Varying a minibinder against a Bacteroidales N-acetyltransferase

The target was an N-acetyltransferase from Bacteroidales, possibly a single domain of the full protein. Its binding site combined a patch of hydrophobic side chains on beta strands with surrounding loops, including the N-terminal stretch, that carried aromatic, aliphatic and charged residues.

Target sequence: MYNLKFPNYVAPEAVIGAETIIEEGTIILKGAIIGSQCKIHRHIFVDEGVKIGDKVKIQDSVMIPRGVTIEDGVFIGPSVAFTNDKYPRAINKDGTLKSGGDWQVSETILKYGSSIGANATIVCGVTIGEWAMVAAGSVVTKDVPANALVMGNPAKVIRYFE

The binder was a 66-residue minibinder that met this site with two helices.

Starting binder sequence: SKFVFHIESDEDYERLFQALKAQLFGFWQKYKAGQATEDDLAAFNEVIEMLDALYQNYEEQKAAQQ

Backbone model:
């Protein structure tokens, strides 16, 4: 029997569309927009200003950093990793700690109908084309063409769908 | 609310928000790893209360400056 208090946080200015289901352990920060008819699984962290379209499915344990845009009908498998800082460092060259003003977000776009397999890594600054599929465990370092199946580390086009 | 924030600029708000966000992220990592304690849950609930108060105080202070 479940008796634990579930920690959920949804920022007051976040927008969430109709019929969207949000599972336990999910945090949605200010400025985030999530469309309608989505399924947001357990342990999802949706960063500030992240925009997610309609009919999106996000499986367990995914952190979505700012700079990631997710269009309608995207599938994200469990434990997918996104980055948003192309050349991350803990300190500036003068030895001071880096702050938010010391680096620039590199954006990522998951286009309509694309699918990201479990445990894949999406290195920032790429576009995943419409209806593309990233195989589980792949490391994407370059744009993925529409309708492509990519696989491996680094991910490469294996074939195209219709 | 039991938390009151004195916010003089958008930069003050953002700085305080980023501090609270870091605590949310820390809790999120512990919780998904199955390592969150009862004390961690209590601290998380306080962070949520602080975030709500921070938002309300910021909105009130913006309205007062019109």

All structures and outcomes described here were predicted by computation, and none was measured in an experiment. In each trial, a script made one or more substitutions in the parent, meaning the best design up to that point.

Trial 1. Phe17→Arg replaced a ring on binder helix 1 that lay against the target's Lys30 and Glu48. The binder bearing it was predicted to stick to the target far less well than the parent, and was set aside. No reliable bound arrangement emerged, so there were no new contacts to inspect. A flat ring can cover the hydrocarbon stems of charged side chains, and arginine probably did that poorly while bringing a positive charge close to Lys30.

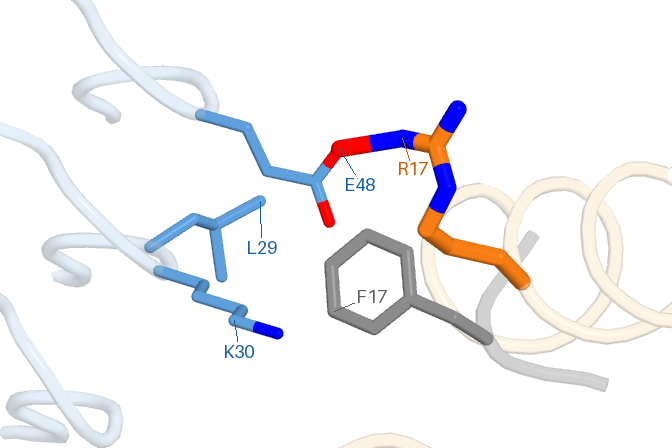
Binder Phe17→Arg beside target Leu29, Lys30 and Glu48, with the old side chain in gray, the new one in orange and target residues in blue. Each close-up shows one of several predicted models, with close polar atoms joined by dashes; the discussion ignores those that don't recur across predictions.

Trial 2. Leu51→Tyr enlarged a helix 2 residue that rested on target Tyr9. The substitution weakened predicted binding, and the parent stayed. The tyrosine touched target Tyr9, Ala11, Leu29 and Lys30, and hydrogen-bonded to Glu48 and the Lys30 backbone. However, binder Tyr13 and Glu14 lost their hold on target Lys30, and binder Phe17 left target Glu48. The larger ring seems to have gained its contacts at the expense of helix 1.

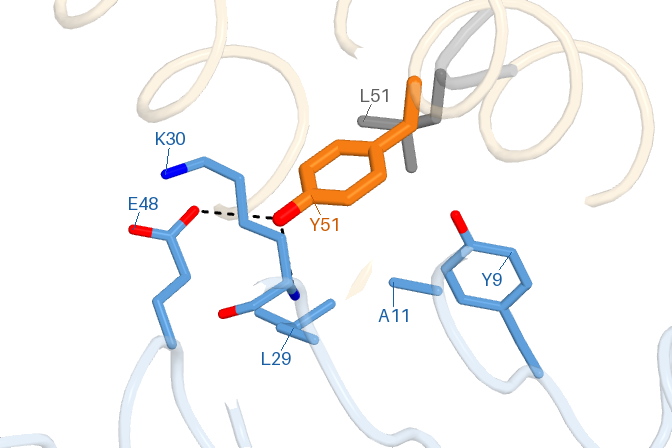
Binder Leu51→Tyr with target Tyr9, Ala11, Leu29, Lys30 and Glu48.

Trial 3. Leu16→Lys, Phe27→Leu and Ile48→Gln came together. The first two positions, on helix 1, had no consistent target contact, while Ile48 on helix 2 leaned on target Tyr9. Computationally, this variant bound more favorably than the parent, and all three substitutions were carried forward. Lys16 stayed out of contact, Leu27 grazed target Phe6, and Gln48 kept the Tyr9 contact while hydrogen-bonding to the backbone of target Asn8. Binder Trp28 and Tyr31 also gained hydrogen bonds to the target backbone. These bonds may have helped, but no single substitution could be credited.

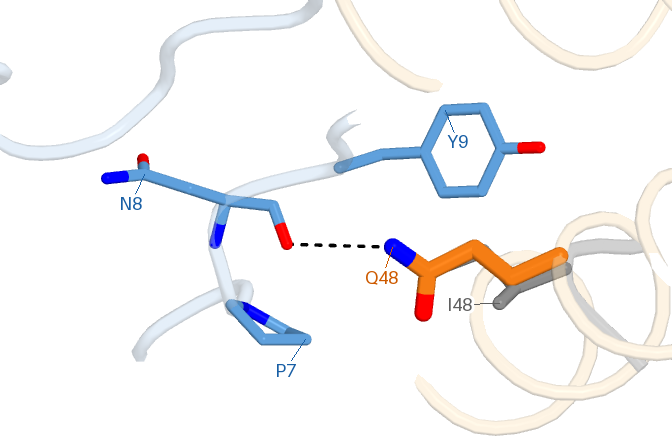
Binder Ile48→Gln with target Pro7, Asn8 and Tyr9.

Trial 4. Phe17→Lys changed the ring that now touched target Leu29, Lys30 and Glu48. Computed binding was far weaker than the parent's, so Phe17 remained. The lysine formed a salt bridge with Glu48 but touched neither Leu29 nor Lys30, and binder Tyr13 and Glu14 also lost their contacts with Lys30. Together with the arginine result, this suggested that the spot favored a nonpolar surface over a positive charge, even with an acidic partner available.

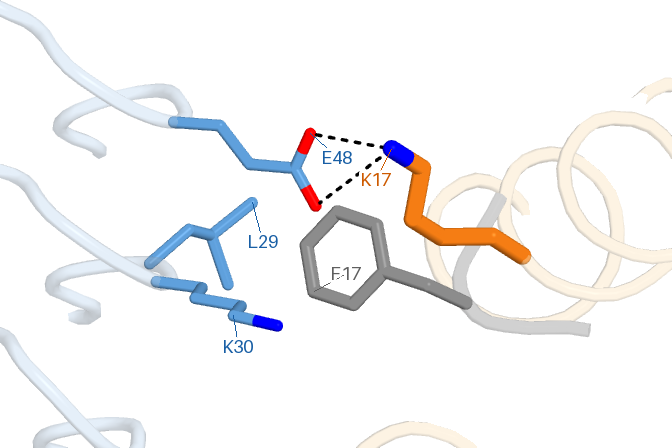
Binder Phe17→Lys with target Leu29, Lys30 and Glu48.

Trial 5. Gln18→Phe, Lys21→Glu and Leu51→Ala altered both helices. Gln18 had hydrogen-bonded to target Glu48, Lys21 had touched target Leu29 and formed salt bridges with Asp47 and Glu48, and Leu51 had met target Tyr9. The variant was predicted to engage the target far less strongly than the parent did, and was dropped. It could not be placed on the target with confidence. Putting glutamate beside acidic residues was a plausible cause, although the other substitutions also removed hydrogen-bonding ability and hydrophobic bulk.

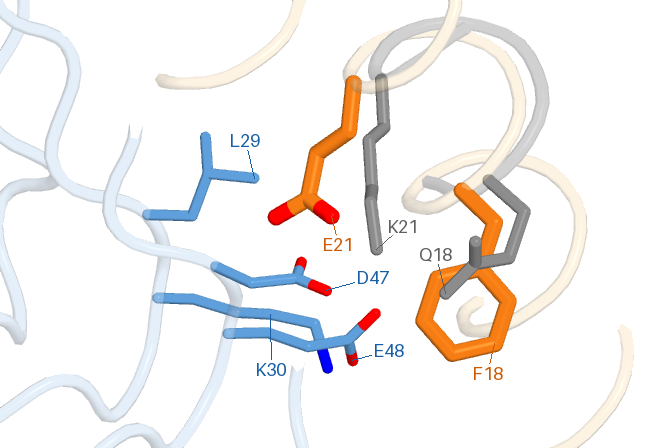
Binder Lys21→Glu and Gln18→Phe, overlaid on the parent's pose, with target Leu29, Lys30, Asp47 and Glu48.

Trial 6. Asp52→Leu replaced a helix 2 residue that hydrogen-bonded to target Tyr9. The binder bearing it was expected to stick about as well as the parent, which was retained. Leucine lay against target Tyr9 and Pro12, while binder Tyr13 lost touch with target Lys30. The new nonpolar contact may have roughly repaid what was lost.

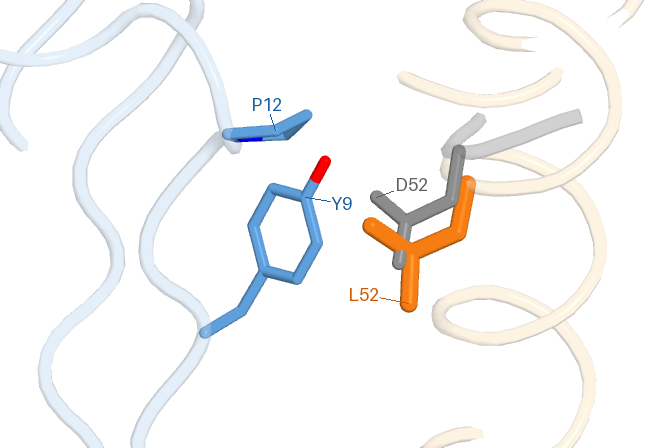
Binder Asp52→Leu with target Tyr9 and Pro12.

Trial 7. Leu27→Arg put a charge on helix 1 where leucine had only brushed target Phe6. This weakened modelled binding and was not kept. Arginine made similarly slight contact, but binder Tyr31 exchanged its hydrogen bond to the Phe6 backbone for one to target His43. The cost may have come from disturbing that neighbor, since the direct contacts explained little.

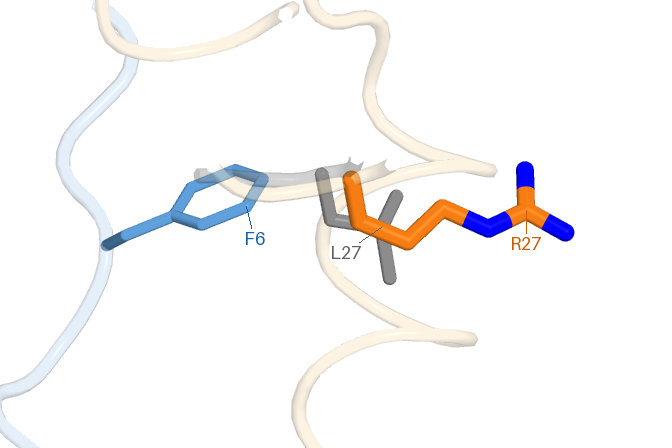
Binder Leu27→Arg with target Phe6.

Trial 8. Phe17→Trp, Trp28→Tyr and Tyr31→His exchanged three rings on helix 1. Phe17 had covered target Leu29, Lys30 and Glu48. Trp28 had nestled against target Ile27, His43, Ile44 and Phe45 and hydrogen-bonded to the Gly25 backbone. Tyr31 had touched target Lys5, Phe6, Gly25 and His43, with a hydrogen bond to the Phe6 backbone. Computationally, the variant bound far less favorably than the parent, and it was discarded. No dependable pose was found. Aromatic character alone was apparently insufficient, though the loss could not be assigned to any one ring.

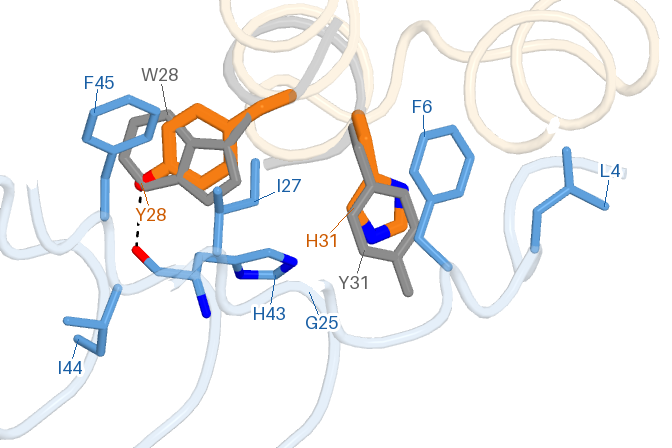
Binder Trp28→Tyr and Tyr31→His with target Phe6, Gly25, Ile27, His43, Ile44 and Phe45.

Trial 9. Phe25→Ile changed a helix 1 ring that sat on target Phe45 and Met63, in the strand patch. Computed binding was weaker, so the parent stood. Isoleucine still touched Phe45 but no longer Met63, and binder Tyr31 lost its hydrogen bond to the target backbone. The shorter, branched side chain probably lacked the reach to span the patch.

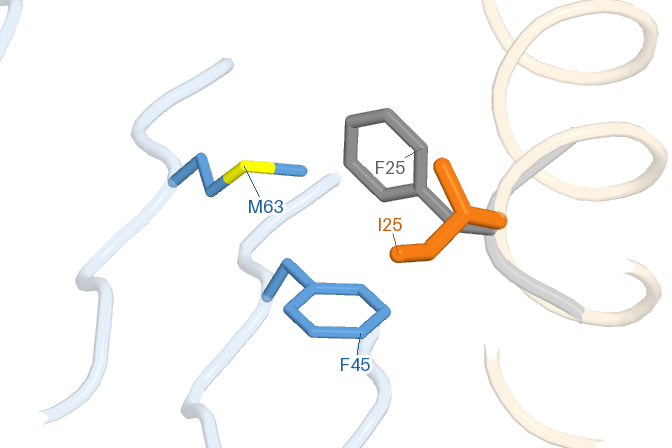
Binder Phe25→Ile with target Phe45 and Met63.

Trial 10. Leu24→Phe, Phe25→Ile and Leu51→Met were combined. Leu24, on helix 1, had touched target Ile27, Phe25 had covered target Phe45 and Met63, and Leu51 had met target Tyr9. The variant was predicted to engage far less strongly than the parent did, and was not carried forward. Its position on the target was uncertain. It fared worse than Phe25→Ile alone, suggesting that one or both added substitutions fitted poorly in this combination despite being hydrophobic.

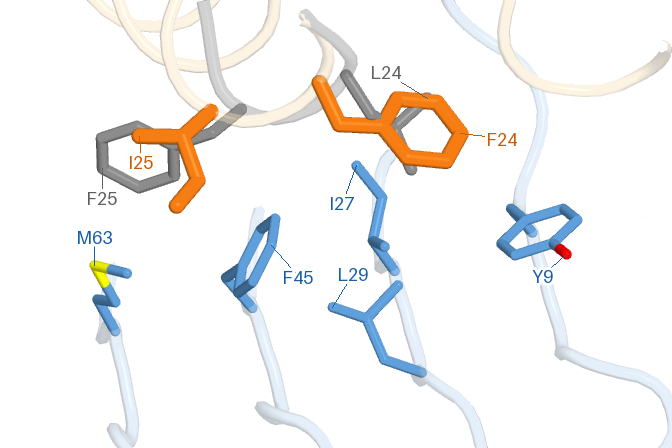
Binder Leu24→Phe and Phe25→Ile with target Tyr9, Ile27, Leu29, Phe45 and Met63.

Trial 11. Lys32→Leu replaced a residue near the end of helix 1 that lay along target His43 and Ser61. The binder bearing it was predicted to stick less well than the parent, so Lys32 stayed. Leucine touched only His43, and binder Tyr31 lost both its contact with target Gly25 and its hydrogen bond to target Phe6. Lysine's length and charged tip likely suited this polar edge better.

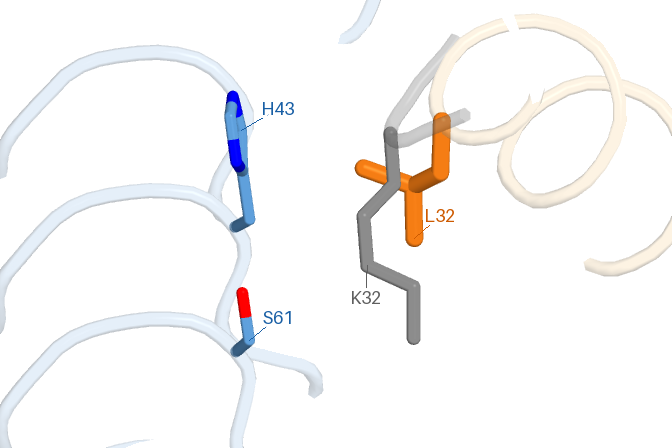
Binder Lys32→Leu with target His43 and Ser61.

Trial 12. Lys21→Val changed the helix 1 residue that touched target Leu29 and paired with Asp47 and Glu48. The substitution greatly weakened predicted binding and was rejected. The complex was too uncertain for its contacts to be read. Valine has neither the reach nor the charge for those salt bridges, so this single change supported the idea that they mattered.

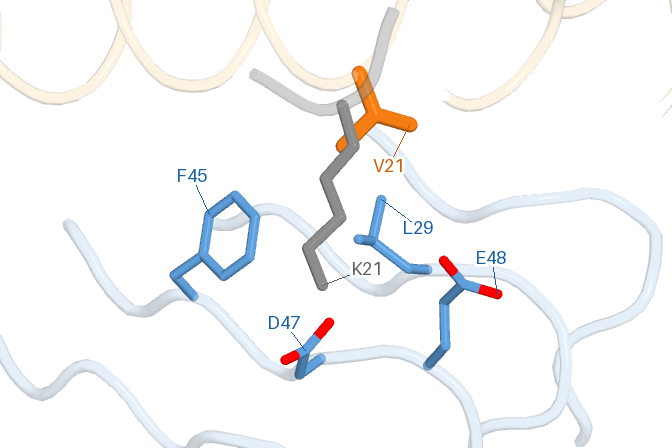
Binder Lys21→Val with target Leu29, Phe45, Asp47 and Glu48.

Trial 13. Leu24→Tyr, Trp28→Leu and Tyr31→Asp ran along one face of helix 1. Between them, the old residues had covered target Ile27, Gly25, His43 through Phe45, and the N-terminal Lys5 and Phe6. Computationally, the variant bound far less favorably than the parent, which remained in place. No trustworthy bound structure resulted. Losing the broad tryptophan ring was a reasonable suspect, but its effect could not be separated from the other two.

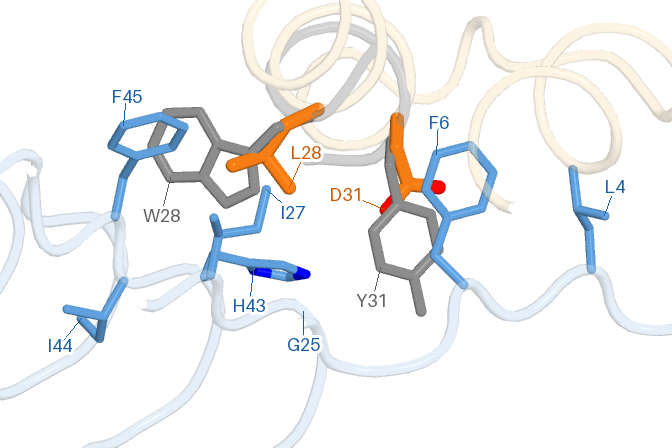
Binder Trp28→Leu and Tyr31→Asp, overlaid on the parent's pose, with target Phe6, Gly25, Ile27, His43, Ile44 and Phe45.

Trial 14. Tyr31→Glu replaced the ring that touched target Lys5, Phe6, Gly25 and His43 and hydrogen-bonded to the Phe6 backbone. Computed binding was tighter, and the variant became the parent. Glutamate kept the Lys5 and Phe6 contacts, including the backbone bond, and added a hydrogen bond to His43. Binder Leu27 also settled against target Phe6, and binder Asp52 against target Pro12. The carboxylate may have helped by linking the target's N-terminal stretch to His43.

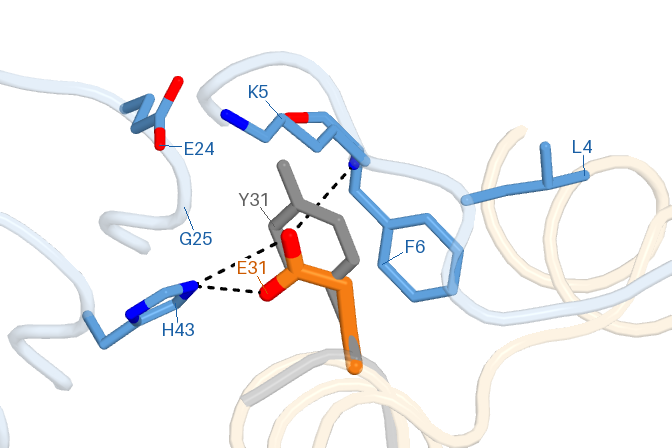
Binder Tyr31→Glu with target Leu4, Lys5, Phe6, Glu24, Gly25 and His43.

Trial 15. Glu31→Phe put a ring back where glutamate had bonded to target Phe6 and His43. The variant was predicted to engage about as strongly as the parent did, and Glu31 was retained. Phenylalanine lay against target Leu4, Phe6 and Pro7, while other binder contacts around Phe6 rearranged. Hydrophobic packing apparently offered a comparable alternative to the hydrogen bonds.

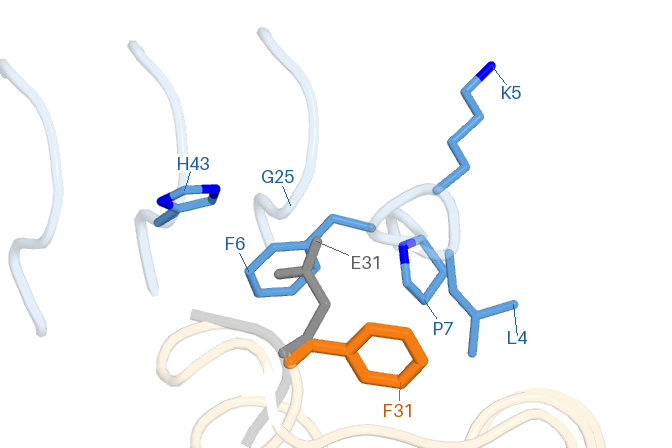
Binder Glu31→Phe with target Leu4, Lys5, Phe6, Pro7, Gly25 and His43.

Trial 16. Trp28→Asn changed the large ring seated on target Ile27, His43, Ile44 and Phe45 and bonded to the Gly25 backbone. The binder bearing it was expected to stick far less well than the parent, so Trp28 stayed. Asparagine preserved the hydrogen bond but packed only against Ile27. Farther along the helix, binder Glu14 lost its salt bridge to target Lys30, and binder Gln18 and Lys21 lost their bonds to target Glu48. Tryptophan's value thus seemed to lie mainly in its broad surface, which may also have positioned the helix.

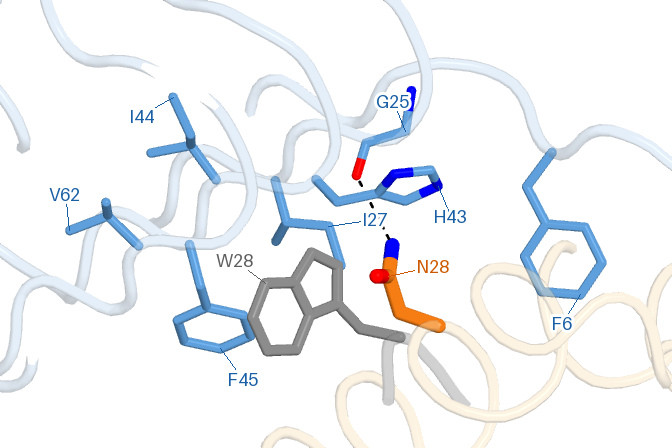
Binder Trp28→Asn with target Gly25, Ile27, His43, Ile44 and Phe45.

Trial 17. Gln48→Val altered a helix 2 residue that, in this parent, simply rested on target Tyr9. The substitution strengthened predicted binding and was kept. Valine also lay on Tyr9, while binder Asp52 gained packing against that ring, binder Asp40 reached target Phe6, and binder Tyr55 left target Pro12. A compact nonpolar side chain may have let helix 2 sit more snugly.

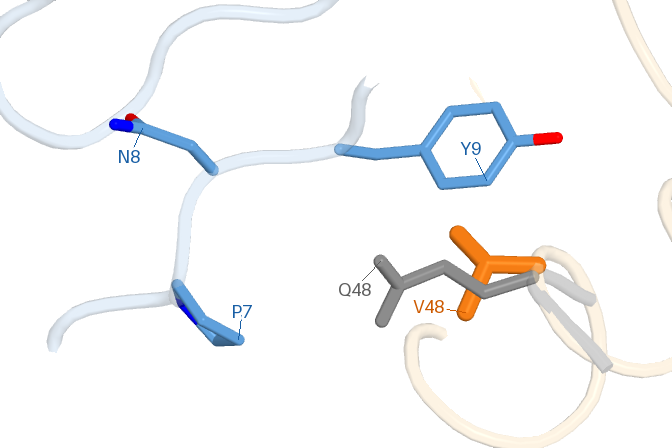
Binder Gln48→Val with target Pro7, Asn8 and Tyr9.

The best design overall came from trial 17 and differed from the start by Leu16→Lys, Phe27→Leu, Tyr31→Glu and Ile48→Val. It was predicted to bind far better than the starting design, with a confidently modelled interface.

Final binder sequence: SKFVFHIESDEDYERKFQALKAQLFGLWQKEKAGQATEDDLAAFNEVVEMLDALYQNYEEQKAAQQ

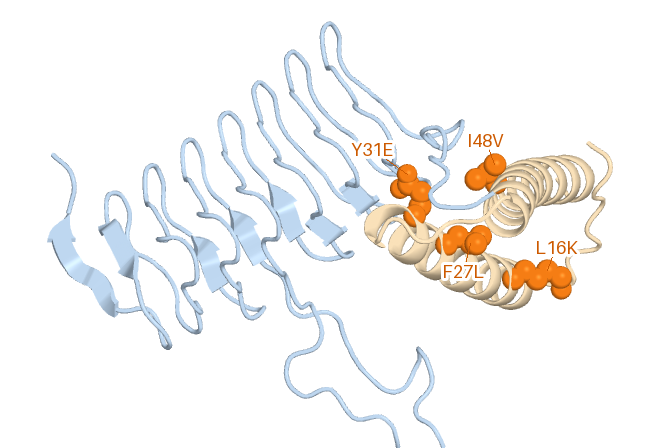
The whole final complex, with the target in pale blue, the binder in pale orange and the side chains that differ from the start as orange spheres.

The predictions favored an interface carried by binder helix 1. It worked best with phenylalanine at 17 over target Lys30 and Glu48, lysine at 21 facing target Asp47 and Glu48, phenylalanine at 25 across target Phe45 and Met63, and tryptophan at 28 against target Ile27 and His43 through Phe45. Toward the helix end, binder position 31 accepted either a hydrogen-bonding glutamate or a hydrophobic phenylalanine, and lysine was preferred to leucine at 32. On helix 2, the predictions favored modest nonpolar side chains against target Tyr9, namely valine at 48 and leucine at 51, while position 52 tolerated aspartate or leucine.

The binder changes to avoid, by the same predictions, were a positive charge at 17, arginine at 27, a short neutral residue at 21, smaller side chains at 25 or 28, and a bulky tyrosine at 51. A new salt bridge or hydrogen bond did not pay when it displaced the contacts that helix 1 already made.